# Reading a minibinder interface on a winged helix-turn-helix protein

A tryptophan sits in a target loop rich in aspartate and glycine, offering a broad aromatic face beside helices lined with hydrophobic residues and arginines. It belongs to a winged helix-turn-helix domain-containing protein from Streptomyces gardneri, paired here with a 63-residue minibinder. All structures and binding effects described here are computed, and none is measured.

Target sequence: VAPAVRVARTRRLVGRAPCTHRAPYPGGPGAPPGPLLFGDLSLDPAALEVRRGGKRVALAPTELRLLLEFAAHPGIVLDRQTLLRNVWDYGWDGDTRVVDLCVQRLRKKIGAERVETVRGFGYKWKR

Starting binder: SEEKKAFMKAMYELYKGEPRIARLLEFLVDVAEDEEEEDKIDDIFSIFLSTLRQFHRHVAANQ

Folding the sequences together gives this model.
Amino acid sequence: VAPAVRVARTRRLVGRAPCTHRAPYPGGPGAPPGPLLFGDLSLDPAALEVRRGGKRVALAPTELRLLLEFAAHPGIVLDRQTLLRNVWDYGWDGDTRVVDLCVQRLRKKIGAERVETVRGFGYKWKR
Amino acid sequence: SEEKKAFMKAMYELYKGEPRIARLLEFLVDVAEDEEEEDKIDDIFSIFLSTLRQFHRHVAANQ
Repeated sequence: VAPAVRVARTRRLVGRAPCTHRAPYPGGPGAPPGPLLFGDLSLDPAALEVRRGGKRVALAPTELRLLLEFAAHPGIVLDRQTLLRNVWDYGWDGDTRVVDLCVQRLRKKIGAERVETVRGFGYKWKR
Repeated sequence: SEEKKAFMKAMYELYKGEPRIARLLEFLVDVAEDEEEEDKIDDIFSIFLSTLRQFHRHVAANQ
């Protein structure tokens, strides 16, 4: 391997590799094992399991991706185009009504109060 | 509106090998299958057609 690439990786590895060792992330390596908790909703990103009131909730793959996207940005308004791109890997301007449909389905499964509509701007995960 | 659901399924089969749009079309087919109200199926169908139109415009603009 080219010395410049190895030196850069080695410095990053010394400075960043053990990135998984130097700084625990919420839900990443070094964090306490266990699900993320939002009231009676529990989300285990490692197991891809969602429970509401202790009972497993079956989510379609895109619904789970949407939930994970919200959980990764608590309290932040995510616009529909951002959600379309991040949940469906949609790389151009699309019909954002798809996002509204998915939010409606997610709300029915996990509780409508958890996802706030911010009219004219998008959706927000309530902590 | 079994006809609209069948149309969306058939169209999805043509596009399921296209990763840029397959996941979105699959979702719309699944939502339509769960739906029983004709007005809501019509809305999903409208989104499906709009999605296809926008995809083809994108492909044309980038060819």

At the outset, binder helix 2 lays Leu24 and Phe27 against the target's Trp88 and Val98, while helix 3 follows the target from Trp92 to Arg97. Each trial edits the best binder so far, called the reference, and is compared with it.

## Trial 1

What happens when p.Leu28Arg, p.Ile44Met and p.Ser50Tyr enter the starting design? Predicted binding is much weaker, and the edits are dropped. Binder Arg28 only grazes the target's Val98, where leucine packed, Met44 has no lasting contact, and Tyr50 loses serine's hydrogen bond to target Asp95. The binder also shifts. A charge facing a hydrophobic residue and a ring replacing a small hydrogen-bonding group are both plausible causes.

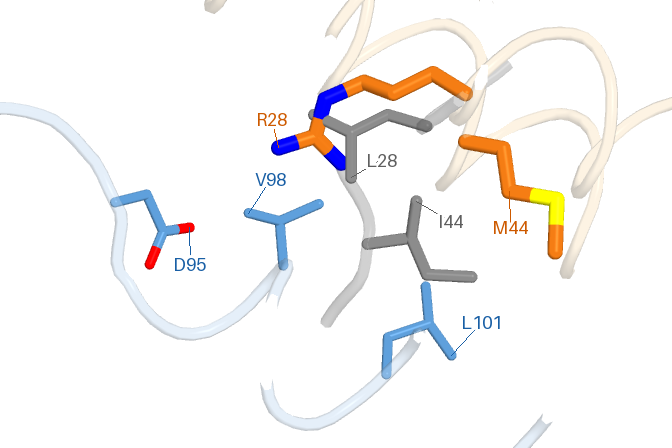
The edits p.Leu28Arg and p.Ile44Met appear with target Asp95, Val98 and Leu101, with old side chains gray, new ones orange and target residues blue. Here and below, any dashes link polar atoms that lie close in one sampled model; the text goes by what most predictions agree on, which may be fewer bonds.

## Trial 2

How does the binder respond to p.Arg20Asp, p.Arg23Lys and p.Leu24Met? Expected affinity is about the same, so the reference stays. Binder Asp20 still touches target Trp92, Lys23 preserves the salt bridge to target Asp89, and Met24 covers target Trp88, Tyr90 and Val98 as leucine does. The latter two edits conserve charge and hydrophobic character respectively, which may explain the tolerance.

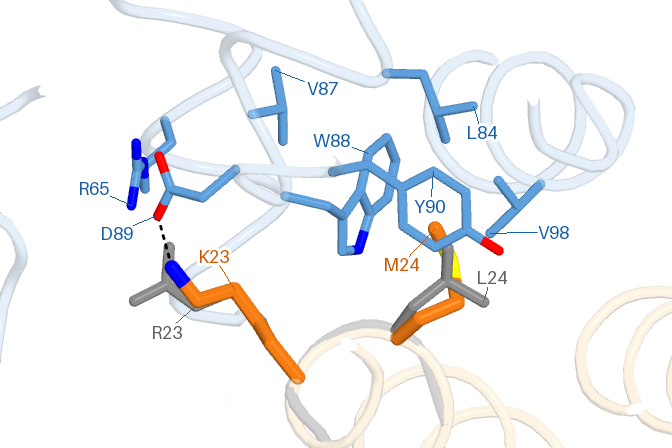
Target Arg65, Trp88, Asp89 and Tyr90 are drawn around p.Arg23Lys and p.Leu24Met.

## Trial 3

What does p.Gln54Asp do alone? It is expected to enhance affinity, and this design becomes the reference. Like glutamine, binder Asp54 rests against target Gly94 and hydrogen-bonds to the backbone of Asp95, though it no longer packs against Asp95. A shorter side chain may fit this loop more comfortably, but no new contact explains the gain.

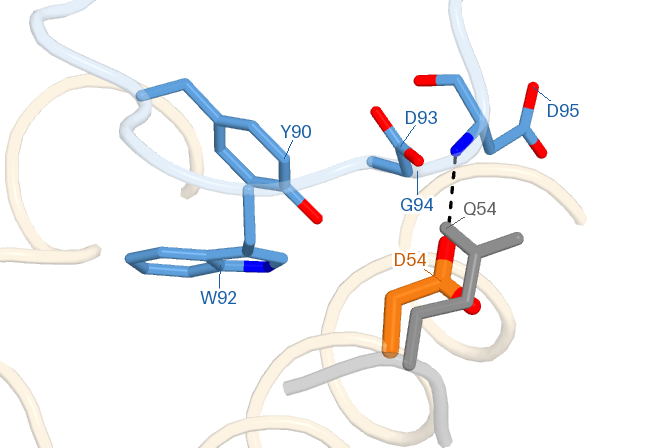
The edit p.Gln54Asp is shown beside target Tyr90, Gly94 and Asp95.

## Trial 4

What follows from adding glutamates through p.Phe27Glu and p.Asp54Glu? Predicted binding is far weaker, and neither is kept. Binder Glu27 gains hydrogen bonds to target Thr62 and Trp88 and a salt bridge to Arg105, but gives up the ring's packing against Val98, Leu101 and Cys102. Binder Glu54 brings its charge close to target Asp95. The new polar contacts apparently cannot repay the lost hydrophobic cover, the possible repulsion, or both.

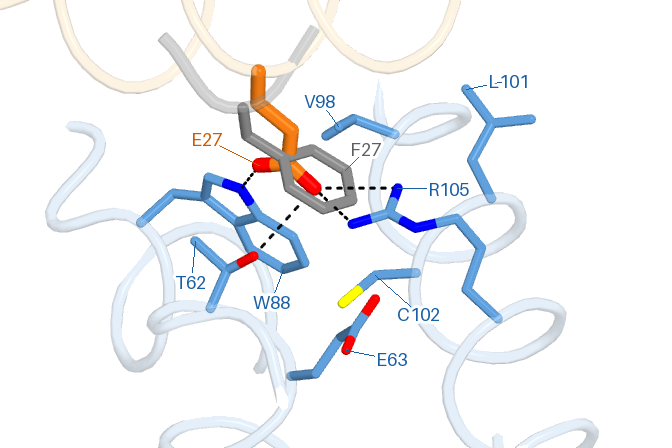
Target Thr62, Trp88, Val98, Leu101 and Arg105 surround p.Phe27Glu.

## Trial 5

How do p.Arg23Lys and p.Val31Ala fare together? Predicted binding is stronger, and both join Asp54 in the reference. Binder Lys23 keeps the salt bridge to target Asp89 and stops packing against the like-charged Arg65, though it remains nearby. Binder Ala31 still touches target Arg105 but releases Leu101, which binder Ile44 now meets. Reduced crowding could be the reason, although neither edit can be credited alone.

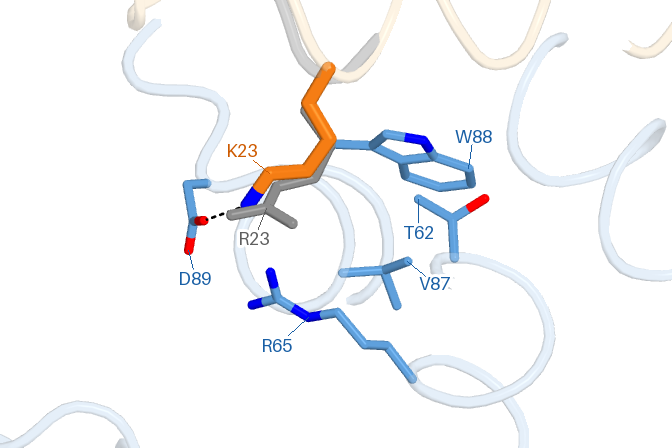
The edit p.Arg23Lys appears with target Thr62, Arg65, Trp88 and Asp89.

## Trial 6

What is the effect of p.His58Arg? Modelled affinity is essentially unchanged, and the reference keeps histidine. Binder Arg58 stays against target Trp92 and adds a hydrogen bond to the backbone of Asp93. Meanwhile, binder Asp54 trades its contacts with target Gly94 and Asp95 for a hydrogen bond to Tyr90. Gains and losses may simply cancel.

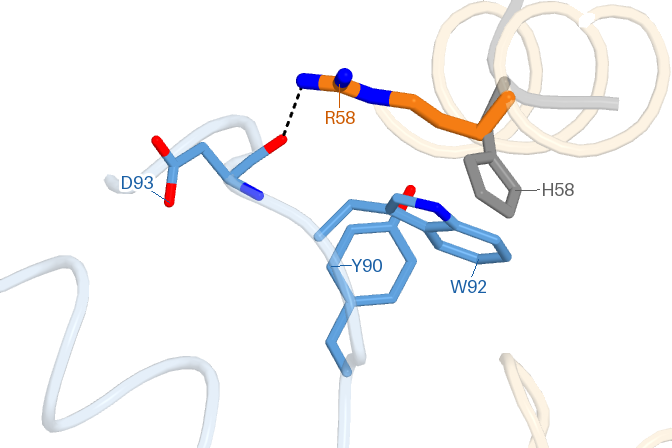
Target Tyr90, Trp92 and Asp93 are shown near p.His58Arg.

## Trial 7

Where do p.Ser50Leu and p.Asp54Asn lead? They are expected to reduce affinity sharply and are set aside. Binder Leu50 touches target Asp95 but has no hydroxyl to hydrogen-bond with it. Binder Asn54 merely brushes the loop, losing the bond to that same residue's backbone. Together, these losses suggest that polar anchoring around target Asp95 matters.

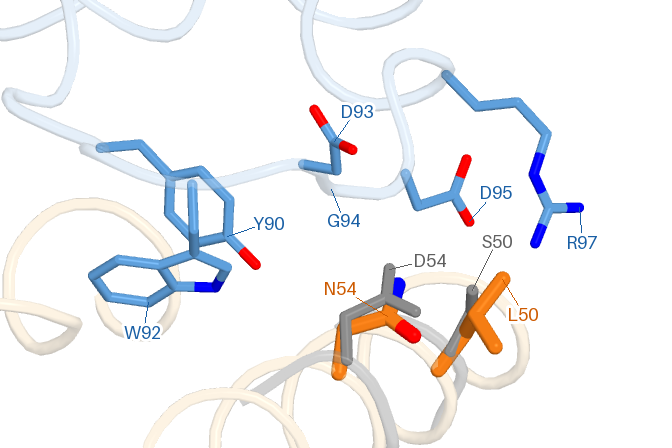
The edits p.Asp54Asn and p.Ser50Leu are drawn with target Trp92, Gly94, Asp95 and Arg97.

## Trial 8

What about p.Ser46Gly with p.Phe55Leu? Predicted binding is weaker, so the reference stands. Binder Gly46 loses serine's hydrogen bond to target Arg97, while Leu55 still meets target Trp92, now without an aromatic ring. The missing bond, glycine's tendency to loosen helices and the smaller surface offered to tryptophan could each contribute.

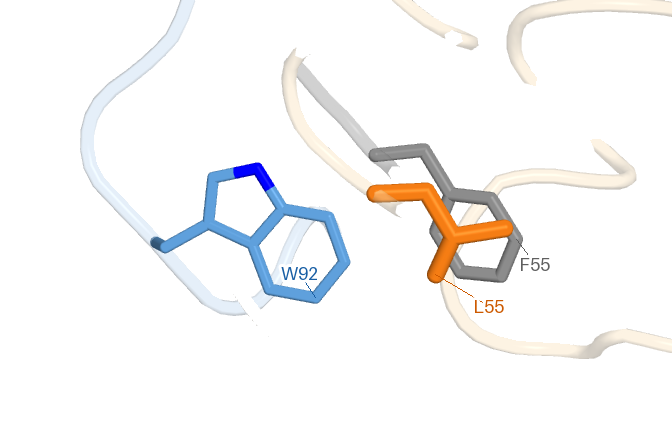
The edit p.Phe55Leu is shown with target Trp92.

## Trial 9

How does a larger side chain, from p.Ala31Phe, affect the interface? It is expected to reduce affinity, and alanine stays. Binder Phe31 reaches target Leu101 as well as Arg105, but binder Phe27 loses its contact with Arg105 and binder Ile44 loses Leu101. The new ring seems to compete with its neighbours for surface they already cover.

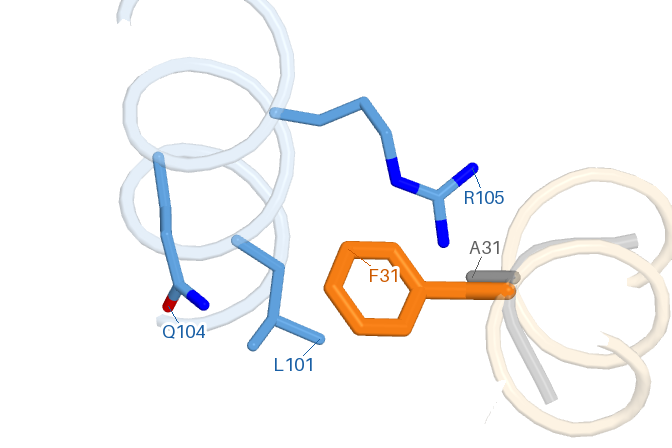
Target Leu101, Gln104 and Arg105 appear beside p.Ala31Phe.

## Trial 10

What comes of p.Leu24Tyr and p.Ile47Val? Computed binding is much weaker, and both are discarded. Binder Tyr24 picks up target Leu84 and Trp92 but leaves Tyr90, while binder Val47 adds target Asp95 and Leu101 to its partners. These contacts do not readily explain the drop, though a bulky, partly polar ring may fit poorly in leucine's place.

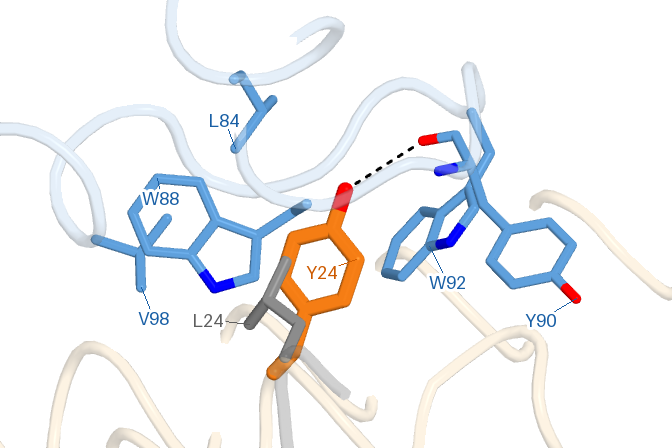
The edit p.Leu24Tyr sits among target Leu84, Trp88, Tyr90, Trp92 and Val98.

## Trial 11

How does the complex take p.Phe27His and p.Asp54Phe? Predicted binding is far weaker, leaving the reference in place. The binder cannot be positioned reliably, so its new contacts are unknown. Chemically, one edit makes a hydrophobic ring smaller and more polar, and the other removes the carboxylate beside the target's loop. Either could be costly.

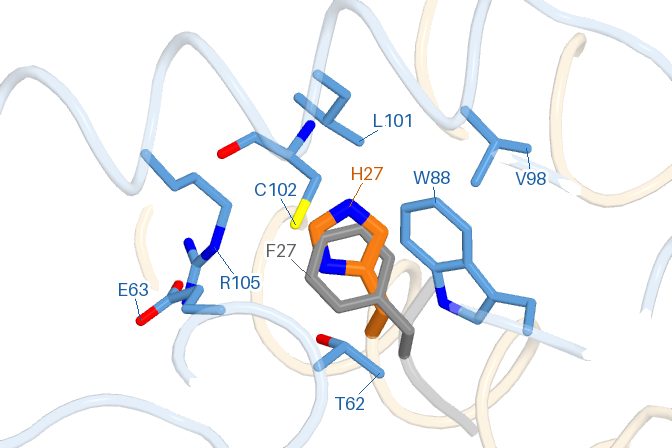
The edit p.Phe27His is drawn with target Trp88, Val98, Leu101 and Cys102.

## Trial 12

What results from p.Ala31Glu, p.Ser46Tyr and p.His58Tyr? The trio is expected to reduce affinity greatly and is not kept. Binder Glu31 gains a salt bridge to target Arg105 and Tyr58 remains on target Trp92, but Tyr46 loses the hydrogen bond to target Arg97. Binder positions 31 and 46 may prefer small residues, though their effects cannot be separated here.

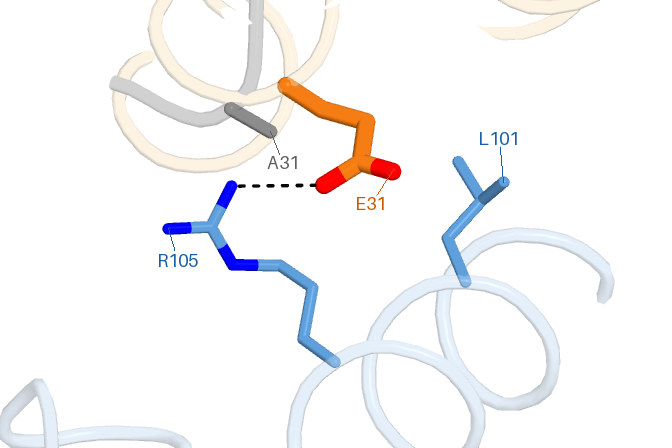
Target Leu101 and Arg105 are shown with p.Ala31Glu.

## Trial 13

What if valines arrive through p.Leu24Val and p.Phe27Val? Predicted binding is weaker, and the reference holds. Binder Val24 retains leucine's partners. Binder Val27 touches target Thr62, Trp88 and Val98 but no longer reaches Leu101, Cys102 or Arg105. Hydrophobic character without sufficient reach seems inadequate, and valine's modest helix propensity may add to the cost.

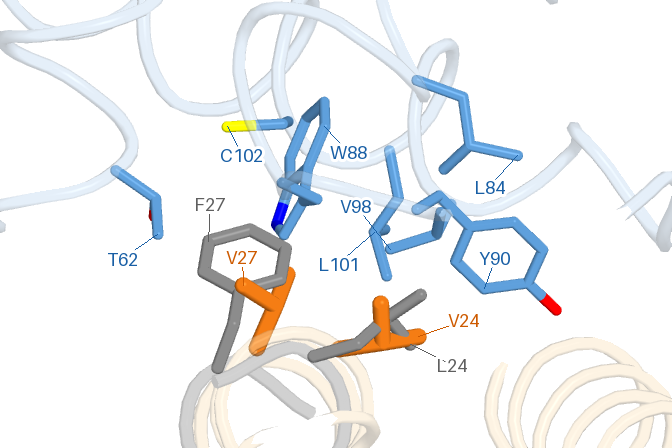
The edits p.Phe27Val and p.Leu24Val appear with target Trp88, Tyr90, Val98 and Leu101.

## Trial 14

What does p.Asp43Tyr bring? Expected affinity stays about level, and the edit is not adopted. Binder Asp43 has no persistent target partner, whereas tyrosine lies against target Arg97. Aromatic rings often pair well with arginine, but this contact appears to offer little net benefit.

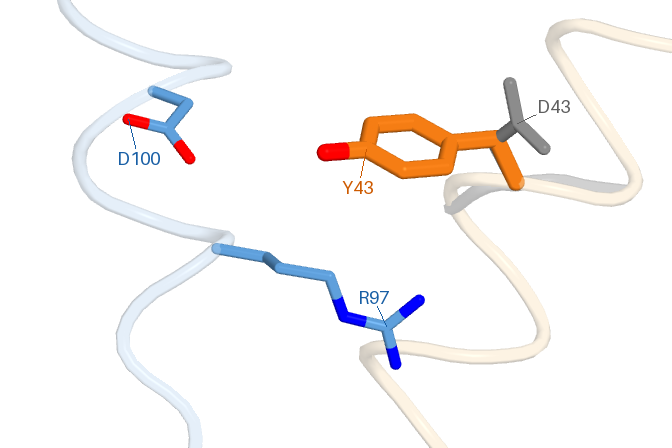
Target Arg97 and Asp100 are drawn beside p.Asp43Tyr.

## Trial 15

How do p.Ser1Gly, p.His56Leu and p.His58Arg work in combination? Predicted binding is stronger, and all three enter the reference. Binder Arg58 again packs against target Trp92 and bonds to the backbone of Asp93, while binder positions 1 and 56 make no stable target contact before or after. Because p.His58Arg alone is neutral in trial 6, the gain seems to require at least one of the other edits, perhaps acting through the binder's own fold.

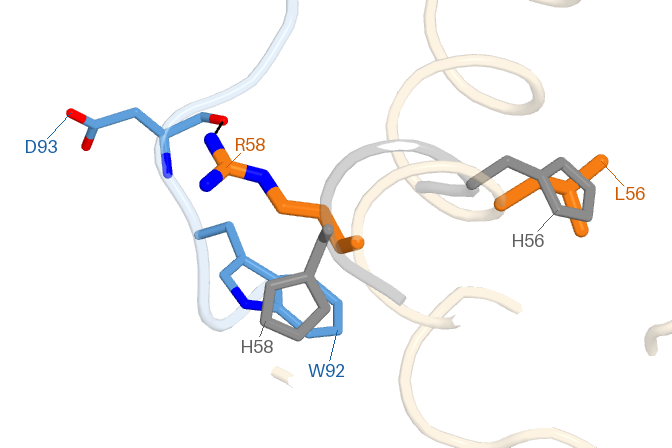
The edits p.His58Arg and p.His56Leu are shown with target Trp92 and Asp93.

## Trial 16

What do p.Leu24Phe, p.Ile47Tyr and p.Arg58Ser produce? Modelled binding is much weaker, so none carries forward. Binder Tyr47 gains hydrogen bonds to the target backbone at Asp95, Arg97 and Val98. However, binder Ser58 lets go of target Trp92 and Asp93, Phe24 loses target Leu84, and Phe27 loses target Trp88. Disturbed packing and a released loop plausibly outweigh the new bonds.

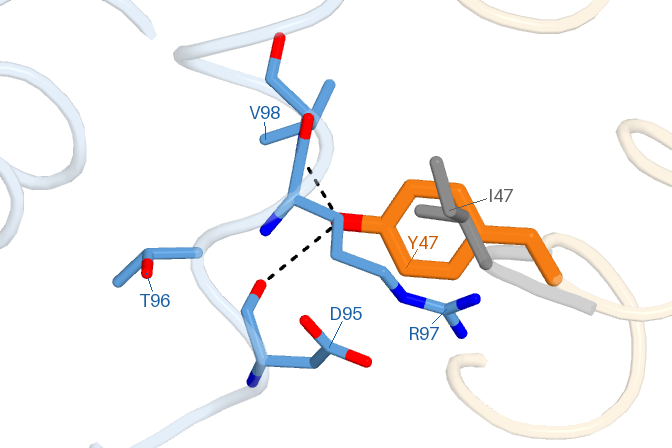
Target Asp95, Thr96, Arg97 and Val98 appear around p.Ile47Tyr.

## Trial 17

How does the design fare with p.Lys23Arg, p.Leu24Ile and p.Arg58Ile? These edits are expected to reduce affinity, and the reference is retained. Binder Arg23 again presses against the like-charged target Arg65. Binder Ile24 loses target Leu84 and Val98, and Ile58 keeps target Trp92 but loses the bond to Asp93. Any of these might contribute, including the change in branching from leucine to isoleucine.

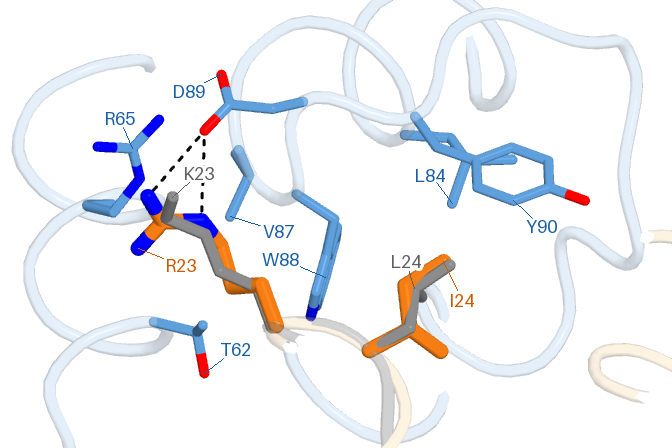
The edits p.Lys23Arg and p.Leu24Ile are drawn with target Arg65, Leu84, Trp88 and Asp89.

## Trial 18

What happens when p.Asp34Gln removes a charge? Predicted binding is much the same, and aspartate stays. Binder Gln34 replaces the salt bridge to target Arg105 with a hydrogen bond, while binder Asp30 forms its own salt bridge to that arginine. The neighbouring acid probably compensates.

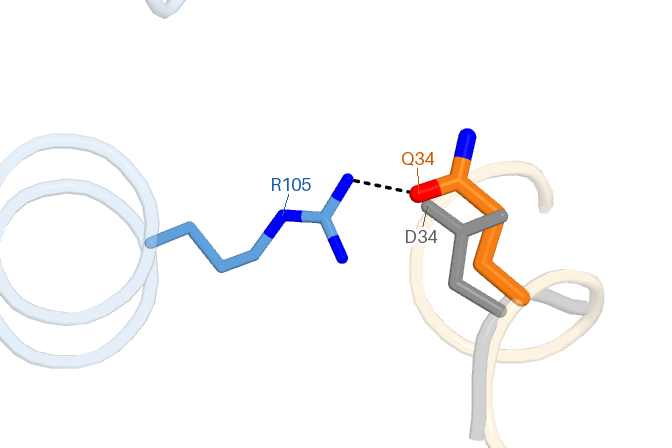
The edit p.Asp34Gln is shown with target Arg105.

## What does this target want from a binder?

The best design is the reference from trial 15, carrying p.Ser1Gly, p.Arg23Lys, p.Val31Ala, p.Gln54Asp, p.His56Leu and p.His58Arg. Its predicted binding is far stronger than that of the starting design, and its interface is modelled with confidence.

Final binder: GEEKKAFMKAMYELYKGEPRIAKLLEFLVDAAEDEEEEDKIDDIFSIFLSTLRDFLRRVAANQ

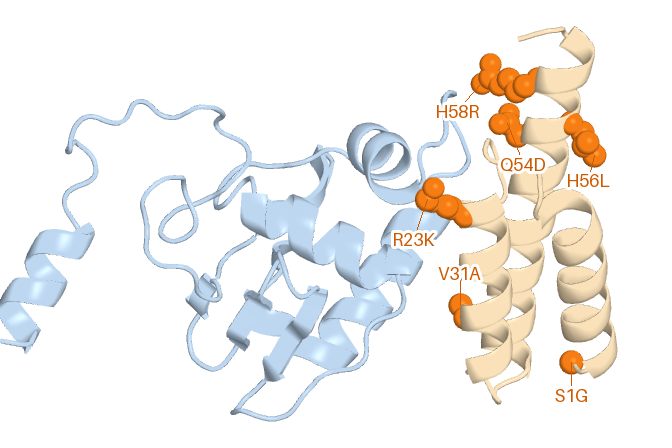
The final complex shows the target in pale blue and the binder in pale orange, with side chains that differ from the start as orange spheres.

On binder helix 2, the predictions favor a closely fitted hydrophobic centre: leucine at 24 against target Leu84, Trp88, Tyr90 and Val98, phenylalanine at 27 reaching across to target Leu101 and Cys102, and leucine at 28 on target Val98. Around this centre they favor lysine at 23 for target Asp89, a small residue at 31, and an acidic or hydrogen-bonding partner at 34 for target Arg105.

On binder helix 3, they favor compact polar residues: serines at 46 and 50 for target Arg97 and Asp95, and aspartate at 54, which ends up hydrogen-bonded to target Tyr90. Binder Ile44 and Ile47 supply hydrophobic packing, while Phe55 and Arg58 lie against target Trp92.

The predictions disfavor bulk at binder position 31, smaller or more polar residues at 27, aromatic or beta-branched residues at 24, and loss of the serine hydrogen bonds. All but the first of these lessons come from combined edits and remain tentative. Throughout, a new contact is no guarantee of stronger predicted binding, especially when it displaces existing packing.